How can a small protein hold on to a surface that offers an exposed strand edge, a hydrophobic patch and charged groups side by side? The strand edge presents backbone hydrogen-bonding partners, the valine and leucine beside it invite nonpolar cover, and the nearby arginine and glutamates need water or polar company. This is the problem posed by a site on a CinA C-terminal domain-containing protein from Lactobacillales. All structures and binding effects described here are computed predictions, not measurements.

Target sequence: MDQQVTASDVVKLLSERQLTISAAESLTAGMLMSELASVPGASKVLLGGFVTYATAFKTKLLGVPAELIASAGVVSEATAMAMAKECRRQTGTDLALGLTGVAGPAELDGQAVGTVWIGLASSTGQVARLYQFDASLTREQIRQAAVAAALQMVRELLFD

Starting binder, a 63-residue minibinder: MSVKITAPPSNDAIHRLAVRIAAEDAMAYLRADPRAESKTVSTPYVVDGRPPRVIAEATRDHR

The predicted pose of the binder on its target:
């Protein structure tokens, strides 16, 4: 069945390719890294990352320019892409993810509940994807959906 | 449904992912708007310091 990509799938692919990964997590607050760490053998591929839950921590811990966040917004293409890029630079991993979004129940920064940007960085570049999850989902469901989406992005990057 | 991709050529994995994202999003937007004949999506990415965008246009098939 072509269902949901699991953390186990991602750890296996990364290990086979001898690649390392890190993550900068805002709305998911460590859920993605926790999912990856739950897989036996994860220590070979997951080096760590950042929980930049507060906006200021994206600058303070990662070095995302404060002016970029002010102009583009904390939940934005530019911010997610910069989070992934800076996370990769700081950790030295082959790949890095950046997750920022609105888990609810209130909107944030003019963005609807369920709006999530996920950035992915490699040695050659970066990409960002917008996910518009159903706003009727609970806060926990949106955070879980964002983790699942991030895992899928990594699989799709590596799978061909 | 059919999708037309406009992007510079590349074998880079980030580029390939951007193409896949653009195609998937264009198709999803078209499905979400049943009156539309087509939808166009531009996906942001950077490869080798160049910030091109992938443009995907999904169009309904007619019978």
């Amino acid at each position: 069945m072509d269902q949901q990509v699991t953390a186990s799938d991602v750890v296996k692919l990364l290990s086979e390719r001898q690649l390392t990964i890190s993550a900068a997590e805002s709305l998911t607050a460590g859920m993605l890294m926790s999912e990856l760490a739950s897989v036996p053998g994860a220590s070979k591929v997951l080096l760590g990352g950042f929980v930049t839950y507060a906006t200021a921590f994206k600058t303070k811990l990662l070095g995302v320019p404060a002016e970029l966040i002010a102009s583009a917004g904390v939940v934005s293409e530019a911010t997610a892409m910069a989070m992934a890029k800076e996370c990769r630079r700081q950790t030295g991993t082959d790949l890095a993810l950046g997750l920022t979004g609105v888990a609810g129940p209130a909107e944030l920064d003019g963005q609807a509940v369920g709006t999530v940007w996920i950035g992915l960085a490699s040695s050659t570049g970066q990409v960002a994807r917008l996910y518009q999850f159903d706003a009727s989902l609970t806060r926990e469901q949106i955070r879980q959906a964002a983790v699942a989406a991030a895992l899928q992005m990594v699989r799709e990057l590596l799978f061909d | 449904m059919s999708v037309k991709i406009t992007a510079p050529p590349s074998n880079d994995a980030i580029h390939r992912l951007a193409v896949r994202i653009a195609a998937e999003d264009a198709m999803a937007y078209l499905r979400a708007d049943p009156r539309a004949e087509s939808k166009t999506v531009s996906t942001p990415y950077v490869v080798d310091g160049r910030p091109p965008r992938v443009i995907a246009e999904a169009t309904r098939d007619h019978r």

The binder's helix lays Ile14, Leu17 and Ile21 against a target surface that includes Val127, Leu157 and Arg129, while its Glu24 and Asp25 form salt bridges with that arginine. Its second strand and the following loop make backbone hydrogen bonds to target Gln126 and Thr124. Every mutation is in the binder, and each design is compared with the baseline, the best design so far.

What happens with tyrosine in place of Arg20 and glutamate in place of Asp25? Predicted affinity falls sharply, and the binder can no longer be placed reliably. In the baseline helix, Arg20 only grazes target Glu156 and Phe159, and Asp25 pairs with target Arg129. One mutation removes a positive charge and the other extends an acid's reach, but their effects cannot be separated.

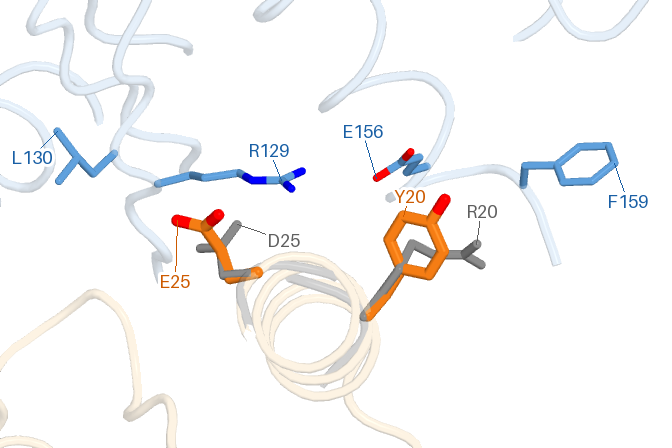
Tyr20 and Glu25 overlaid on the baseline pose near target Arg129, Glu156 and Phe159, with old side chains gray, new ones orange and target residues blue. Each close-up shows one of several predicted models, with close polar atoms joined by dashes; the discussion ignores those that don't recur across predictions.

How does the binder fare with asparagine in place of Arg16 and serine in place of Thr43? It ranks far lower, with no dependable binding mode. Arg16, in the helix, only brushes target Leu157 and Asp160, as Thr43, in the second strand, brushes target Val127 and Ala128. Such light contacts do not explain the loss, although asparagine favors helices less than arginine, and serine favors strands less than threonine.

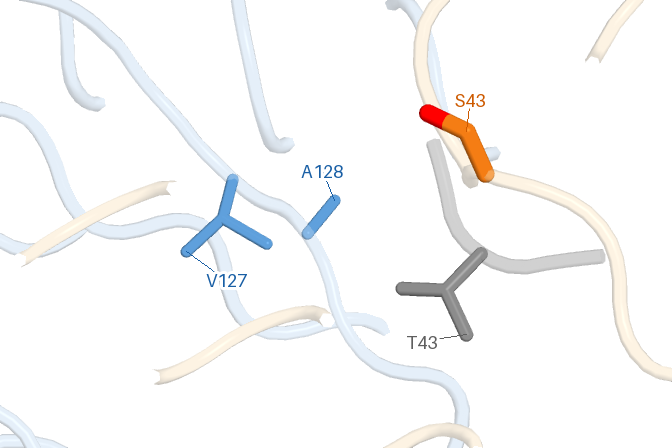
Ser43 in place of threonine, overlaid on the baseline pose beside target Val127 and Ala128.

What does proline in place of Leu17 do? It is expected to reduce affinity greatly, and the model settles on no convincing complex. Leu17 rests against target Val127, Glu156 and Leu157. Proline lacks both that reach and the amide hydrogen a helix needs, so it probably harms packing and fold together.

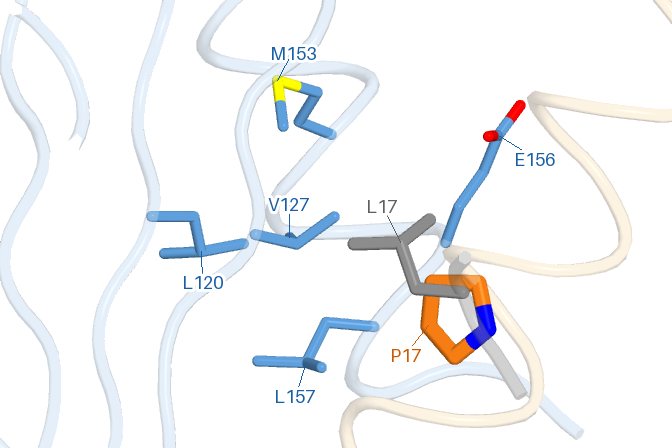
Pro17 in place of leucine, overlaid on the baseline pose near target Val127, Glu156 and Leu157.

What about serine in place of Asp25? Predicted binding is greatly reduced, and the binder's position becomes uncertain. Serine cannot form aspartate's salt bridge with target Arg129. This lone mutation shows that the position matters, though it does not prove that the bridge is the reason.

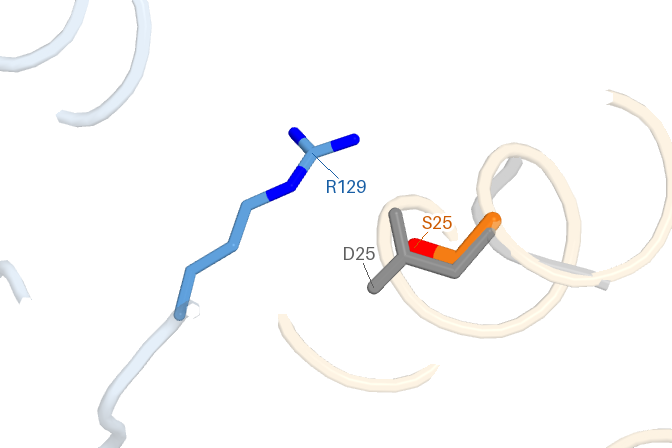
Ser25 in place of aspartate, overlaid on the baseline pose beside target Arg129.

What follows from isoleucine in place of Val47? Predicted affinity rises sharply, and Ile47 joins the baseline. Both side chains only skim target Thr124 and Gly125 from the second strand, so direct contact does not explain the gain. Elsewhere, the binder's Asp12 now packs against target Thr124, its Leu17 against target Met153 and its Ile21 against target Val127, while its Arg53 loses a salt bridge to target Glu77. The extra carbon may subtly change how the binder sits.

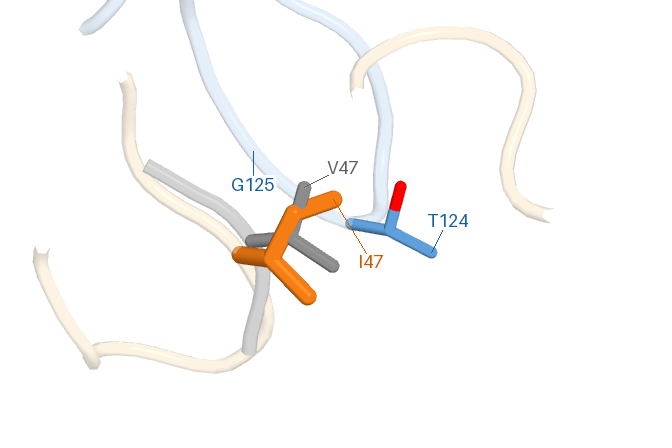
Ile47 in place of valine, beside target Thr124 and Gly125.

What is the effect of arginine in place of Tyr29 and alanine in place of Pro52? The design ranks higher, and both mutations are carried forward. Tyr29, in the helix, just reaches target Leu130, whereas Arg29 has no lasting target contact, nor does either residue at position 52 in the third strand. The contacts do not account for the improvement. The binder's Asp25 even loses its salt bridge to target Arg129, so that bridge is not indispensable.

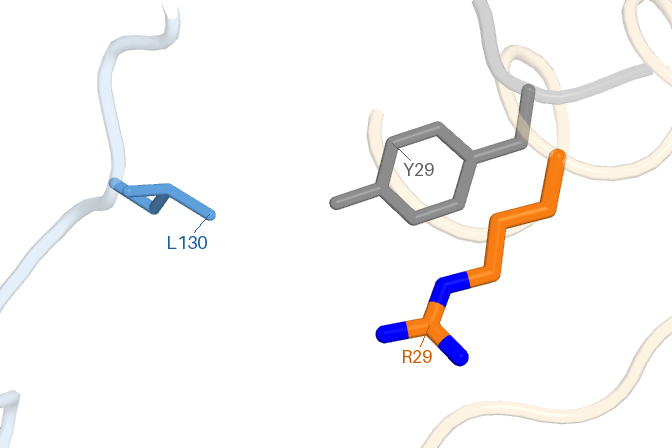
Arg29 in place of tyrosine, with target Leu130.

How do tryptophan in place of Glu24 and leucine in place of Ile47 compare? Predicted binding is essentially unchanged, so the baseline stays. Trp24 trades the salt bridge with target Arg129 for packing against that arginine and target Glu156. Leu47 leans on target Thr124, as Ile47 does in the current baseline, and the binder's Arg20 stops packing against target Glu156. The broad ring may make up for the missing charge pair.

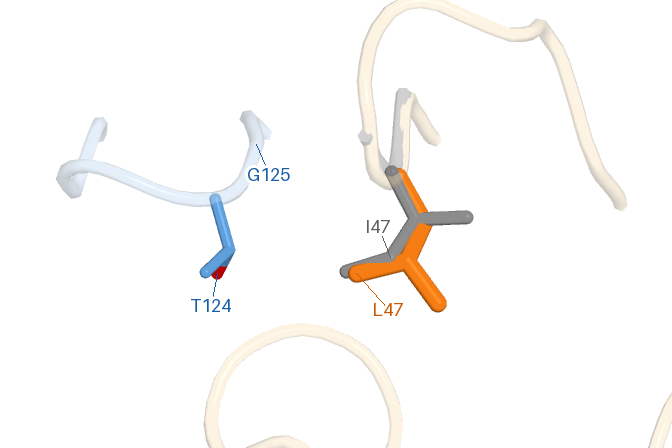
Leu47 in place of isoleucine, beside target Thr124 and Gly125.

What does arginine in place of Glu24 bring? Predicted affinity falls, and the baseline is kept. Arg24 gains a salt bridge to target Glu156 but puts a positive charge close to target Arg129, formerly this position's partner. The binder's Arg16 also loses a bridge to target Asp160, and its Arg20 loses packing on target Glu156. Repulsion and these losses seem to outweigh the new pairing.

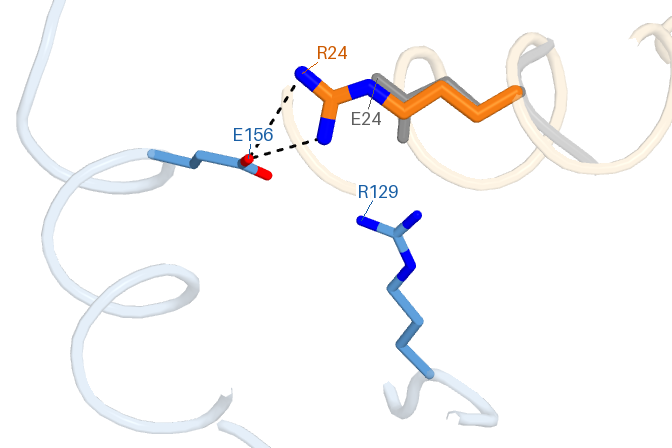
Arg24 in place of glutamate, with target Arg129 and Glu156.

What happens with tyrosine in place of Arg20 and glutamine in place of Ile21? The design ranks far lower and has no trustworthy docked structure. In this baseline, Arg20 lies against target Glu156 and hydrogen-bonds to its backbone, while Ile21 covers target Val127 and Arg129. Glutamine would bring a polar amide to that partly nonpolar spot. Both designs containing Tyr20 fare badly, which casts suspicion on it, but neither isolates it.

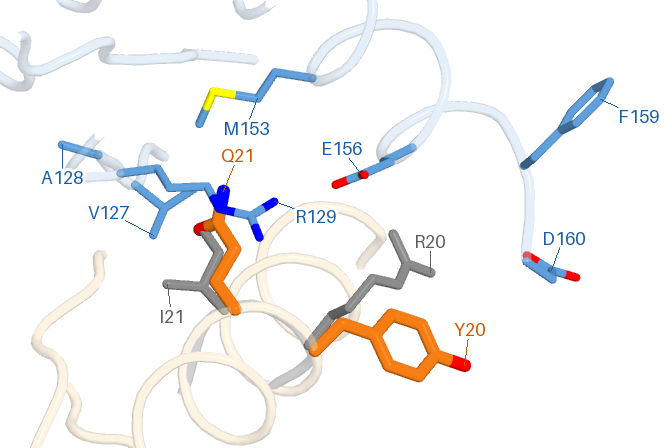
Tyr20 and Gln21 overlaid on the baseline pose near target Val127, Arg129 and Glu156.

What comes of glutamate in place of Tyr45 and histidine in place of Val46? Predicted affinity stays about level, and neither is adopted. Glu45 gives up tyrosine's packing on target Val127. His46 keeps the backbone hydrogen bond to target Gln126, adds another hydrogen bond to that residue and rests against target Met81. Gains and losses along this strand may cancel, with contacts in the helix shifting too.

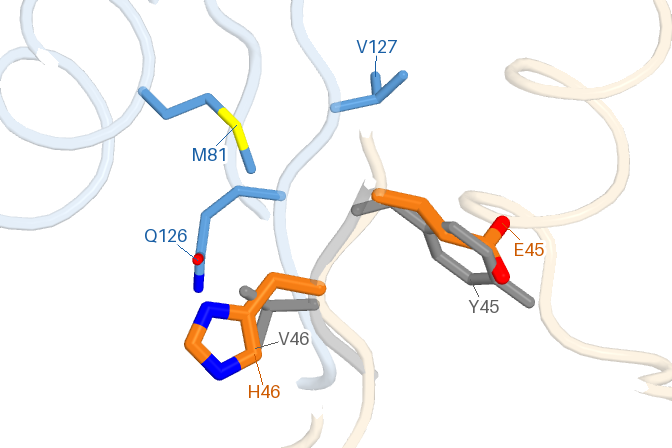
Glu45 and His46 in place of tyrosine and valine, near target Met81, Gln126 and Val127.

What about glutamate in place of Ala13 and valine in place of Ile47? The design ranks about the same, leaving the baseline as it is. Glu13, in the helix, retains alanine's contact with target Leu157 and adds a salt bridge to the target's Arg17. Val47 only grazes target Thr124, and the binder's Asp12 loses its packing there. Since isoleucine earlier outperformed valine, the new bridge may be offsetting a loss.

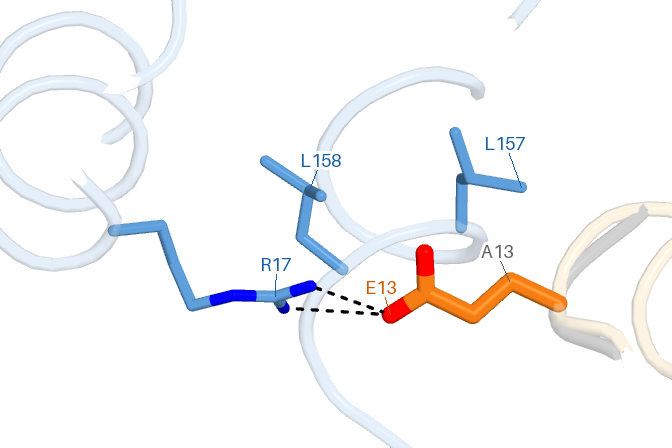
Glu13 in place of alanine, near target Arg17 and Leu157.

How does the binder respond to phenylalanine in place of Ile21 and glutamate in place of Val46? Predicted binding is reduced, and both are set aside. Phe21 keeps isoleucine's partners and also reaches target Met153. Glu46 retains the backbone pairing and adds a hydrogen bond to target Gln126 and a salt bridge to target Lys85. However, the binder's Ala13 and Ile14 lose contact with target Leu157. The bulky ring might displace the helix, though either mutation could be responsible.

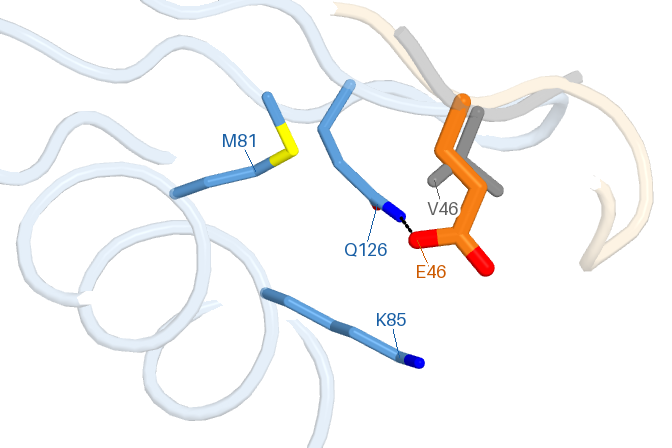
Glu46 in place of valine, near target Met81, Lys85 and Gln126.

What results from glycine in place of Glu24 and lysine in place of Ile47? The pair is expected to reduce affinity, so the baseline holds. Gly24 offers target Arg129 no side chain and may loosen the helix, while Lys47 has only a glancing contact with target Thr124, where isoleucine packed. Either loss could contribute.

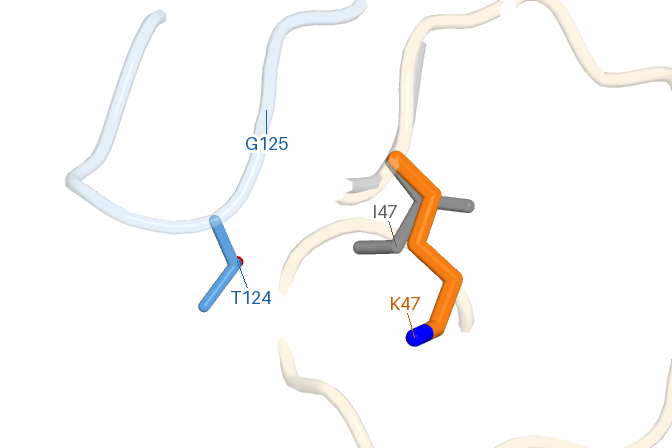
Lys47 in place of isoleucine, beside target Thr124 and Gly125.

What changes with serine in place of Asp12 and methionine in place of Ile21? This design ranks lower and is dropped. Ser12, in the loop before the helix, loses aspartate's hydrogen bond and packing with target Thr124. Met21 still covers target Val127 and Arg129, while the binder's Arg16 loses its bridge to target Asp160. The lost hydrogen bond is a plausible cause, but methionine's flexibility may also carry a cost.

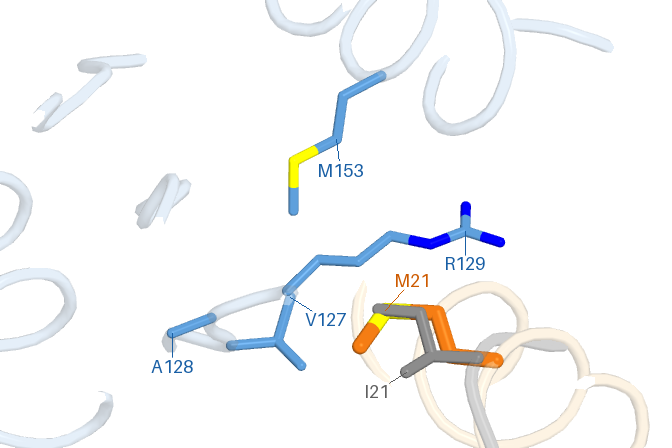
Met21 in place of isoleucine, near target Val127 and Arg129.

What do glutamine in place of Glu24 and glycine in place of Ala56 do? Predicted binding is improved, and both enter the baseline. Gln24 replaces the salt bridge to target Arg129 with a hydrogen bond, and position 56, in the third strand, stays clear of the target. The binder's Asp25 regains its bridge to that arginine and its Pro44 packs against target Met81, although its Ala13 and Ile14 lose target Leu157. A neutral amide may suit a spot between opposite target charges, but Gly56 could share the credit.

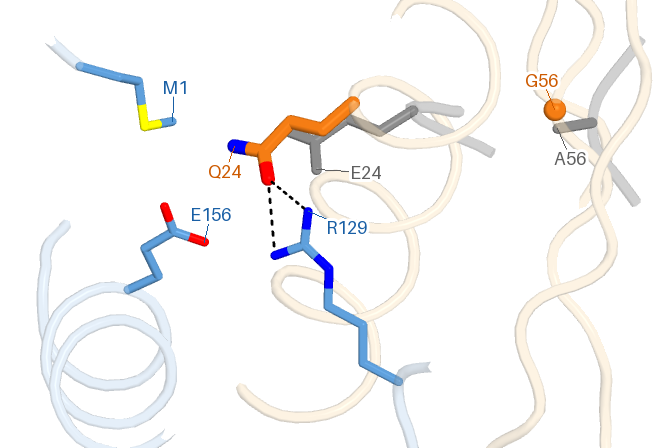
Gln24 and Gly56 in place of glutamate and alanine, with target Met1, Arg129 and Glu156.

What is the effect of valine in place of Leu17? Predicted affinity drops steeply, and leucine stays. Val17 still touches target Val127 and Leu157 but no longer reaches target Glu156. The binder's Asp25 loses its salt bridge, and its Pro44 loses both packing on target Met81 and a backbone hydrogen bond to target Ala128. Shorter and less suited to a helix, valine probably alters how the whole binder is seated.

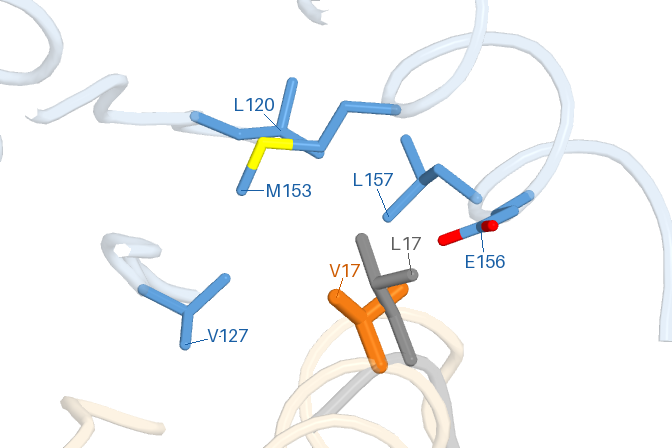
Val17 in place of leucine, near target Val127, Glu156 and Leu157.

The best design overall carries Gln24, Arg29, Ile47, Ala52 and Gly56. It ranks far higher than the start, and its interface is predicted with confidence.

Final binder: MSVKITAPPSNDAIHRLAVRIAAQDAMARLRADPRAESKTVSTPYVIDGRPARVIGEATRDHR

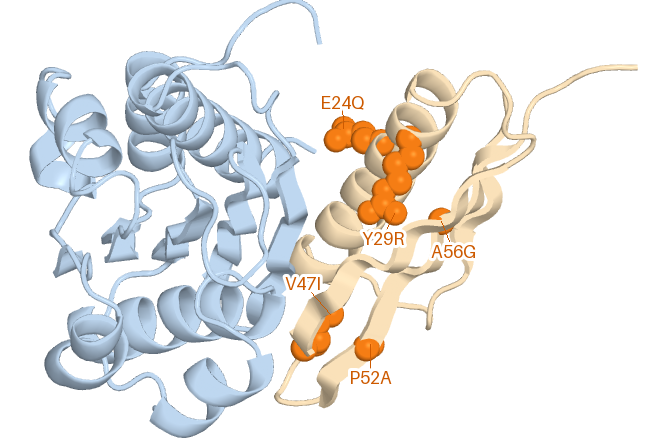
The final complex, with the target pale blue, the binder pale orange and side chains that differ from the start as orange spheres.

For this target, the predictions favor a helix over the nonpolar patch and a strand along the exposed edge. Binder positions 44, 46 and 48 supply backbone hydrogen bonds to target Ala128, Gln126 and Thr124. The binder's Ile14, Leu17, Ile21 and Tyr45 supply nonpolar packing around target Val127, with leucine strongly preferred to valine or proline at 17. Isoleucine is favored at 47, despite its modest direct contact.

At the polar rim, the predictions favor binder Asp25 and a neutral hydrogen-bonding residue at 24, both facing target Arg129. They also support keeping binder Asp12, Arg16, Arg20, Ile21 and Thr43, though these were only changed in pairs. They argue against serine at 25, a positive charge at 24 and proline within the contact helix. Added contacts alone do not ensure higher predicted affinity, so each mutation is best judged by its effect on the whole interface.